# Interface mutations in a minibinder against a quinol monooxygenase

The starting design was a helical minibinder of 63 residues, modelled against a quinol monooxygenase from Mycobacteriaceae. All structures and binding outcomes described here were computed, not measured.

Target sequence, possibly one domain of the protein: MGVTVVLELKIKPESVAAARDIFRRALADTRAFPGNLGTDVLVDETDEDHWLIYELWESVAHDEAYRAFRAGEGKLTEVPALLTAPPVKTRYTTSDV

Starting binder sequence: VSASRRVRLKTRAGRRAVRRILRRRAKENGVSPEFLAAMFGQLDDYEDFDEAVADFDEFLALV

Here is the predicted structure of the unmutated complex.
Amino acid sequence: MGVTVVLELKIKPESVAAARDIFRRALADTRAFPGNLGTDVLVDETDEDHWLIYELWESVAHDEAYRAFRAGEGKLTEVPALLTAPPVKTRYTTSDV
Amino acid sequence: VSASRRVRLKTRAGRRAVRRILRRRAKENGVSPEFLAAMFGQLDDYEDFDEAVADFDEFLALV
Repeated sequence: MGVTVVLELKIKPESVAAARDIFRRALADTRAFPGNLGTDVLVDETDEDHWLIYELWESVAHDEAYRAFRAGEGKLTEVPALLTAPPVKTRYTTSDV
Repeated sequence: VSASRRVRLKTRAGRRAVRRILRRRAKENGVSPEFLAAMFGQLDDYEDFDEAVADFDEFLALV
């Protein structure tokens, strides 16, 4: 059964345009990574600096392989400069309700 | 827990030590001043130096 990962980001207000460009490129790689079933960026309707990245993965193992890639070869060296807080990651399973 | 010495974050010396390391890592990784300040504001949530540094490194690997 697949898993859902939600990453909450707080973007520097002056960096939102740059963040859009940087994440557009980065998330193309995310969507192509083995086991990604789809990835969306959700922007807070009242605060364009507040984003959720909503990711669907085939399994926990696929999510963990992707994170290892980002910790090493796929490191996004431009992203830490864009944020005003540490990102928050939460992983969920899907309920049958 | 490893056999390594634990540096307690509740002492002034421990806080100075962890802040020094995080400033260096922030510079190496292009971390914004606001992000670093937010991390400094969270230090009371950690028991020791190694725990705080490990979380900081993990935050840099998230996307």

The binder lay along target residues P80 to P87. In the loop before its helix 3, G30 and S32 made backbone hydrogen bonds with target A81 and P80, respectively. On helix 3, E34, F35 and A38 covered the target's L83 to P87 loop. On helix 4, L62 rested against target L7, P87 and K89, while the terminal V63 touched target F23 and L76. Each round mutated the best binder so far, called the working design, and was judged against it.

## Helices 3 and 4 along the target loop

Round 1 combined F35M and L62V, which the model estimated to diminish binding greatly. Binder F35 had spanned target L83, A85, P86 and P87, and L62 had met target L7, P87 and K89. The variant could not be placed reliably. Losing the ring, shortening the leucine or both may have undermined the packing.

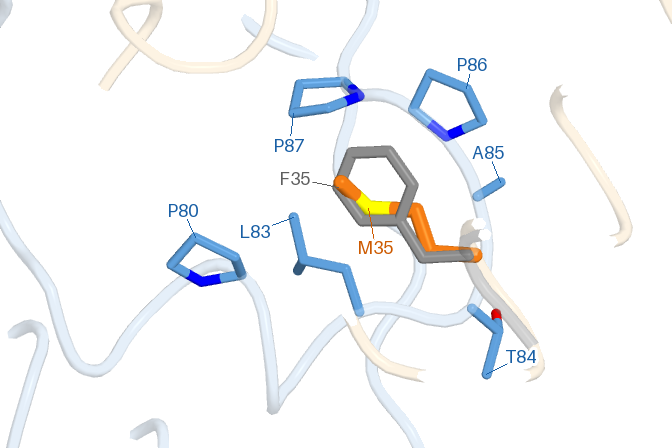
F35M near target L83 to P87, with the old side chain in gray, the new in orange and target residues in blue. Here and below, any dashes link polar atoms that lie close in one sampled model; a bond that most other predictions lack is treated as absent in the text.

Round 2 introduced A38Y, which was predicted to be neutral for binding. Alanine had touched target A85, and tyrosine reached P86 as well. The wider contact brought no evident benefit, and the mutation was not adopted.

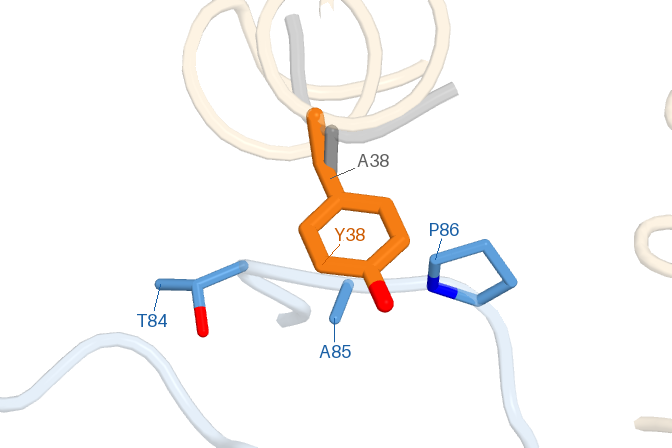
A38Y beside target T84, A85 and P86.

Round 3 paired S32N with A38V. According to the prediction, the variant bound far worse than the working design. Binder S32 had hydrogen-bonded to the backbone of target P80 and L83, and A38 had touched target A85. Asparagine may have been too long for that close approach, or branched valine awkward in the helix, but no dependable complex emerged to tell.

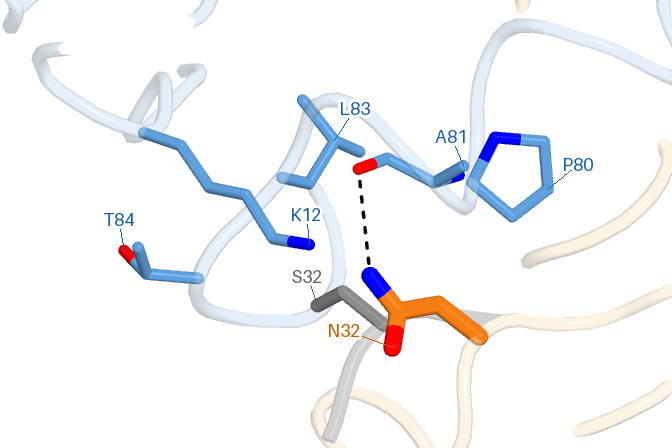
S32N among target K12, P80, A81, L83 and T84.

Round 4 made F35G and L62A, which left the binder far inferior in modelled binding. No arrangement on the target was convincing. The pair removed most of the nonpolar surface these positions had offered around target P87, and glycine may also have loosened helix 3.

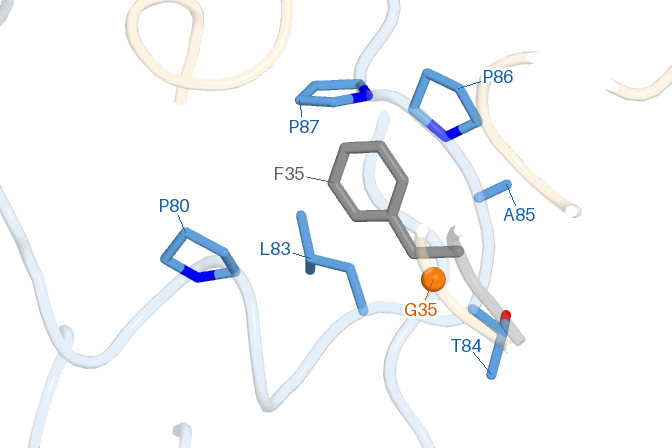
F35G, laid onto the earlier design's pose, near target P80 and L83 to P87.

Round 5 introduced G41A and F59A, which were predicted to render the binder more potent, and both were carried forward. Binder position 41 had no persistent target contact before or after, and A59 still touched target P86. Binder M39 now also reached P86, while V63 gained a backbone hydrogen bond with target L76 and contact with P80, which binder V31 lost. Removing the ring may have let the helices settle closer, and alanine may have steadied helix 3, but neither mutation was tested alone.

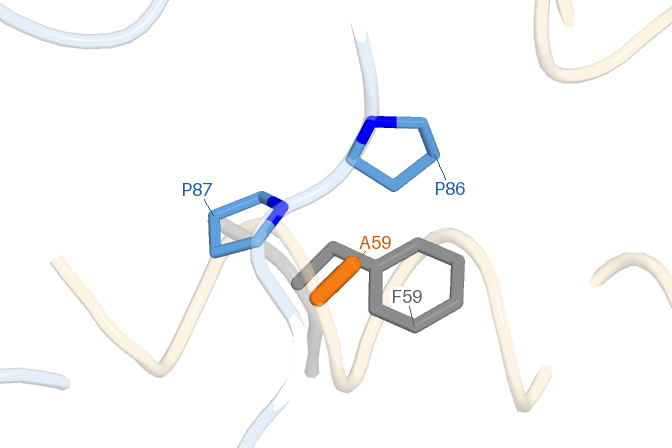
F59A beside target P86 and P87.

Round 6 applied A38Y to the new working design, and the model estimated that it boosted binding. It was retained. As in round 2, tyrosine extended the contact from target A85 to P86, so its contacts alone did not explain the different outcome. Aromatic rings pack well on proline, and G41A with F59A may have positioned this one more usefully.

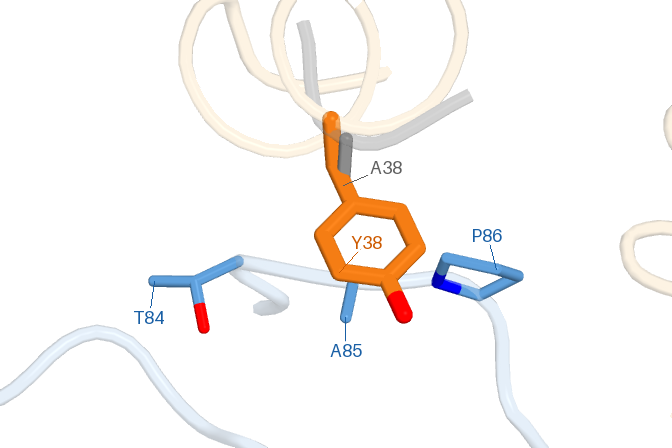
A38Y next to target T84, A85 and P86.

Round 7 combined A61R and L62N, which were predicted to be highly detrimental to binding. Binder A61 had grazed target R67, R70 and A71, whereas R61 found no lasting partner. N62 kept target K89 but lost L7 and P87, and the bond from binder V63 to target L76 disappeared. A polar amide probably suited this nonpolar patch poorly, and the target's arginines may have repelled R61.

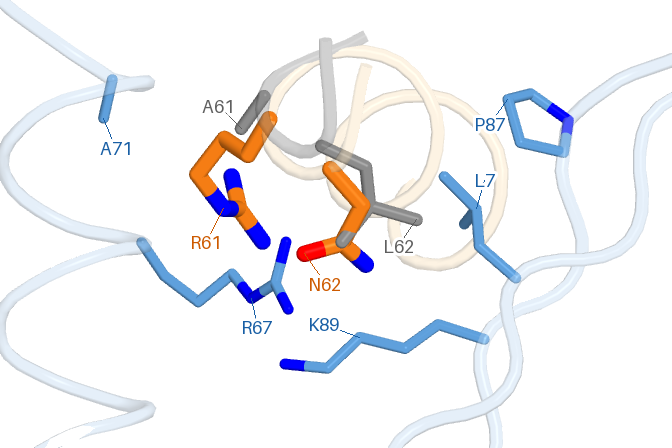
A61R and L62N among target L7, R67, A71, P87 and K89.

## Helices 1 and 2, behind the interface

Round 8 tested V18A, and according to the prediction the variant bound worse than the working design. Neither residue at this helix 2 position consistently touched the target. The cost may instead have come from poorer packing within the binder.

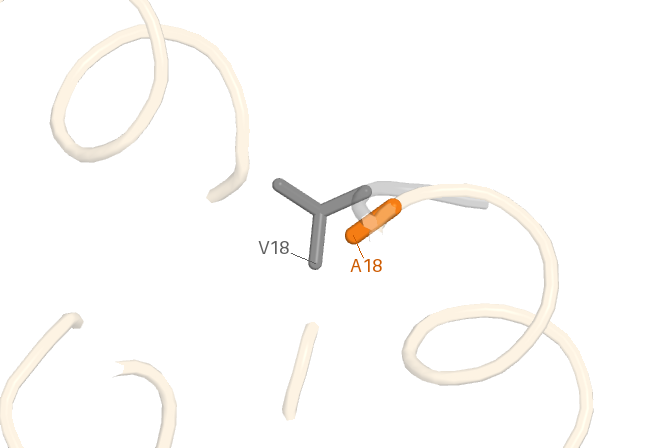
V18A, with no target residue close enough to be drawn.

Round 9 tested R6S, which left the binder on par with the working design in expected binding. Neither side chain engaged the target from helix 1, consistent with a dispensable charge. The mutation was not kept.

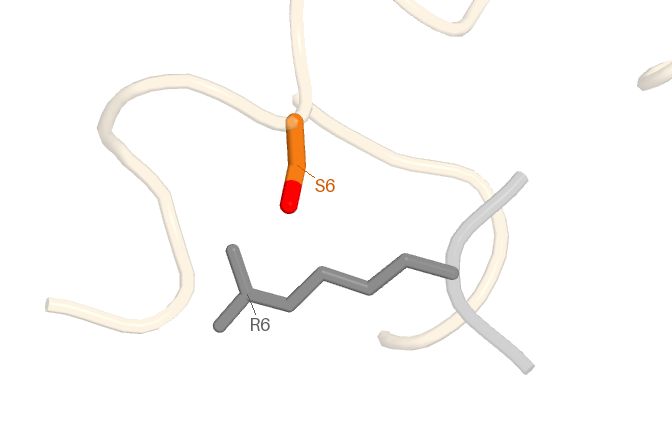
R6S, with the old binder laid onto the new pose and no target residue in range.

## The loop, helix 3 and the C-terminal contacts

Round 10 paired S32P with E34R, which were predicted to render the binder far less potent. The variant had no reliable placement. Binder E34 had touched target K12 and T84, close to the like-charged E14. Arginine might have relieved that repulsion but introduced another with K12, while proline lacked the backbone NH and hydroxyl that S32 could offer to the target backbone.

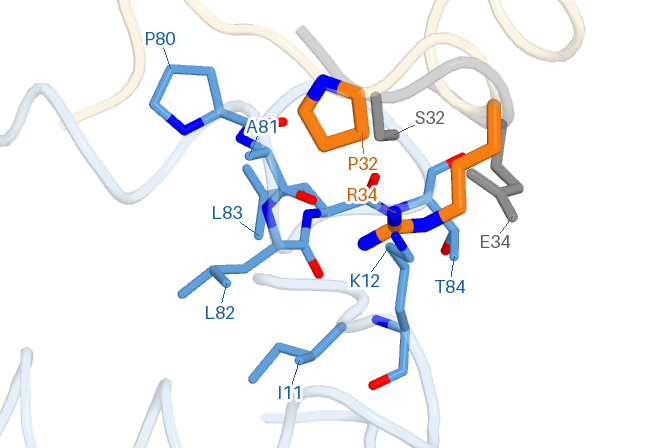
S32P and E34R, laid onto the earlier design's pose, near target K12 and P80 to T84.

Round 11 made E34D and Y38N, which the model estimated to diminish binding sharply. The new contacts were uncertain because the complex was poorly defined. Aspartate kept the charge but may have fallen short of target K12 and T84, and asparagine had no ring to cover target A85 and P86.

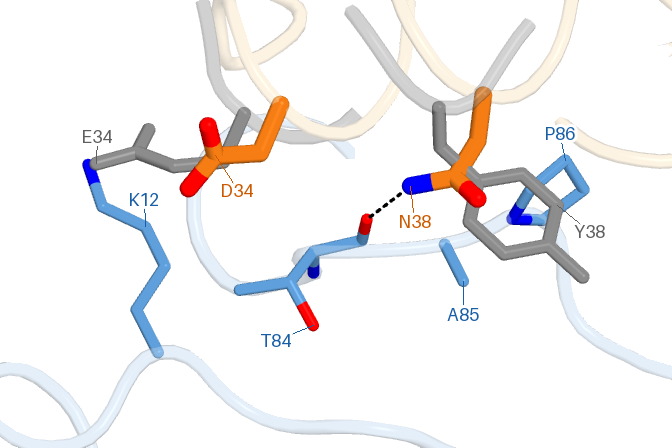
E34D and Y38N near target K12, T84, A85 and P86.

Round 12 tested L62M alone, which was computed to be strongly detrimental to binding. Methionine kept target P87 and K89 and gained a backbone hydrogen bond to R67, but lost L7. Binder A61 settled against target A71, while V63 lost its bond with target L76 and contact with P80, and E34 left target K12. Even this conservative exchange apparently reseated the binder's C terminus.

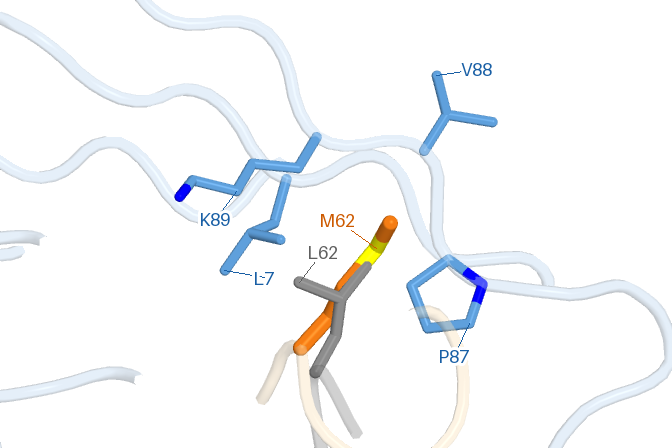
L62M among target L7, P87, V88 and K89.

Round 13 combined V31F and A61D. According to the prediction, the variant bound far worse. Binder V31 had only brushed target P80, and A61 had lain lightly against target R67, R70 and A71. A bulky ring may have crowded the loop, or aspartate weakened helix 4 despite the nearby positive charges. Without a trustworthy pose, the cause remained open.

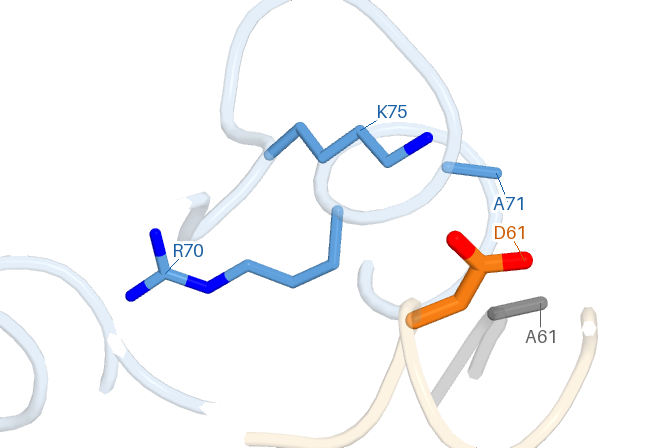
A61D near target R70, A71 and K75.

Round 14 introduced E34P and L62V, which made the binder much inferior in predicted binding. P34 kept target T84 but lost K12. V62 retained leucine's partners and added a backbone bond to target R67. However, binder V63 gave up its bond with target L76 and contact with P80 as it met F23, and binder A59 left target P86. Either mutation could have driven the rearrangement.

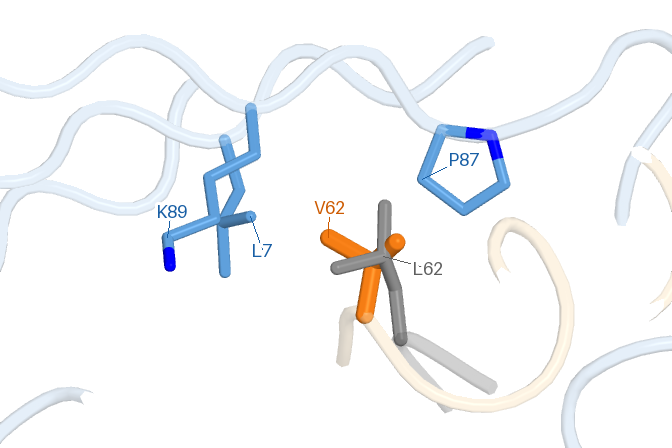
L62V against target L7, P87 and K89.

Round 15 tested L62F, which was predicted to render the binder much less potent. The ring still met target L7, P87 and K89. As with methionine, a backbone bond to target R67 appeared, while binder V63 lost its bond with target L76 and contact with P80. Hydrophobicity alone therefore seemed insufficient, and leucine's shape probably helped to position the neighboring valine.

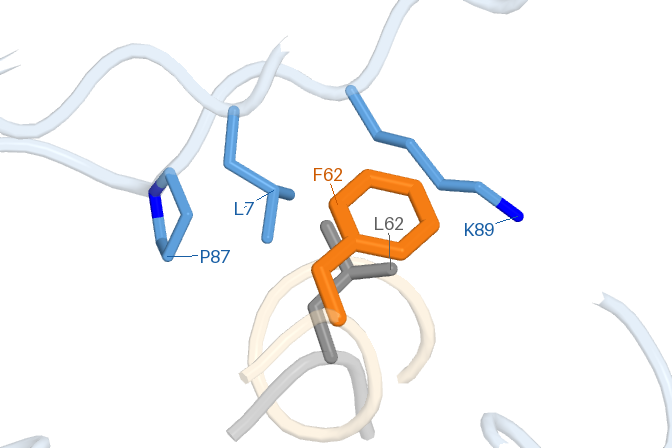
L62F against target L7, P87 and K89.

Round 16 paired E34D with Y38E, which the model estimated to reduce binding severely. No credible complex was obtained. A carboxylate was probably a poor replacement for the ring over nonpolar target A85 and P86, although E34D, shared with round 11, could have contributed to both results.

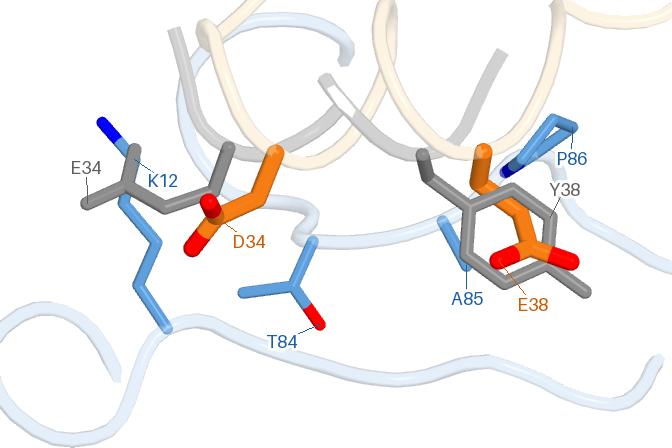
E34D and Y38E near target K12, T84, A85 and P86.

## The supporting helices and the nonpolar face

Round 17 introduced V7S and R15Y, which were predicted to be beneficial for binding, and both entered the working design. Neither position, on helices 1 and 2 respectively, held a target contact before or after. The contacts thus did not explain the gain, which may have arisen through the binder's own fold.

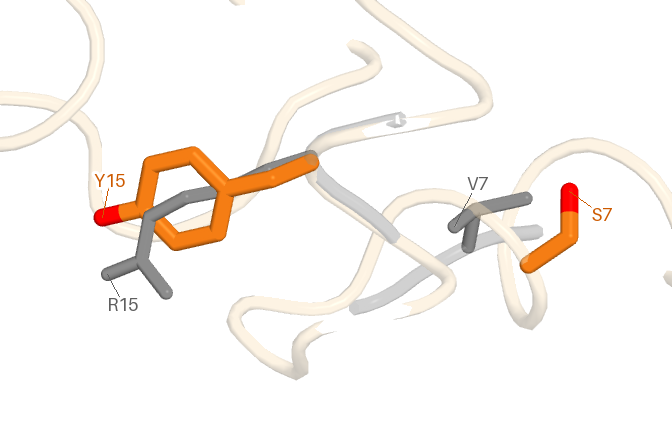
V7S and R15Y, with no target residue near enough to be drawn.

Round 18 combined M39I and L62S, and according to the prediction the variant bound worse than the working design. Isoleucine preserved the contact with target P86, but serine kept only K89, losing L7 and P87. Binder V63 again lost its hold on target L76 and P80. The pattern pointed to L62S, though its effect was not isolated.

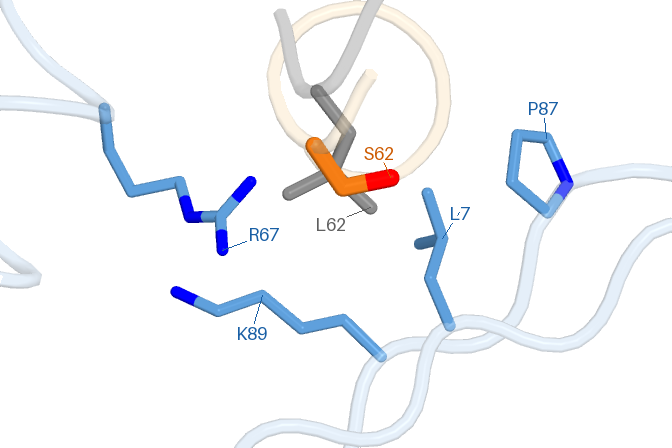
L62S among target L7, R67, P87 and K89.

Round 19 tested F35V, which left the binder far inferior in computed binding. Valine kept target L83, A85 and P86 and added T84, but no longer reached P87. Binder A59 and L60 also lost target P86 and P80, respectively, suggesting that the ring had helped to seat helix 4.

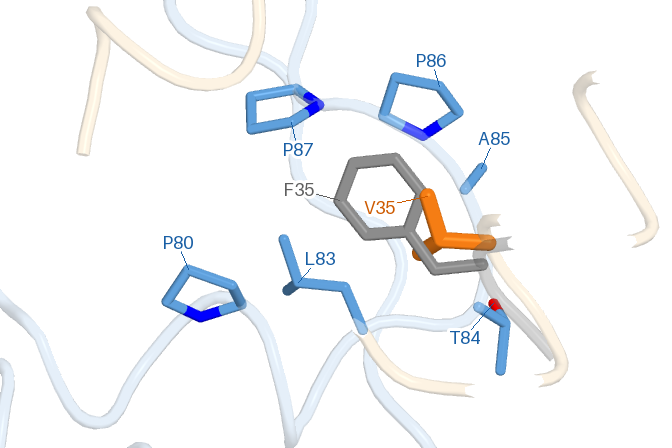
F35V near target P80 and L83 to P87.

## The interface as a whole

The best design came from round 17 and carried V7S, R15Y, A38Y, G41A and F59A. It was predicted to bind far better than the starting design, with a confidently modelled interface.

Final binder sequence: VSASRRSRLKTRAGYRAVRRILRRRAKENGVSPEFLAYMFAQLDDYEDFDEAVADFDEALALV

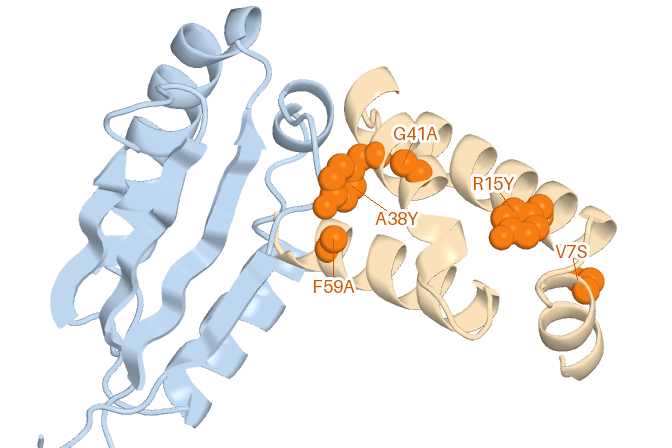
The final complex, with the target in pale blue, the binder in pale orange and side chains that differ from the start as orange spheres.

The predictions favored nonpolar coverage of the target's L83 to P87 loop, flanked by backbone hydrogen bonds. The clearest preferences were for phenylalanine at binder position 35, spanning that loop, and leucine at 62, against target L7, P87 and K89. Binder Y38, M39 and A59 gathered around target P86, although tyrosine helped only once A41 and A59 were present. On the flanks, binder G30 and S32 bonded to the target backbone around P80 to L83, and V63 bonded to target L76.

The predictions disfavored shrinking binder F35, trimming V18 behind the interface, and replacing L62 even with another hydrophobic residue. Variants that altered binder V31, S32 or E34, charged position 61, or put asparagine or glutamate at 38 also fared poorly, but those cautions rested on paired mutations alone.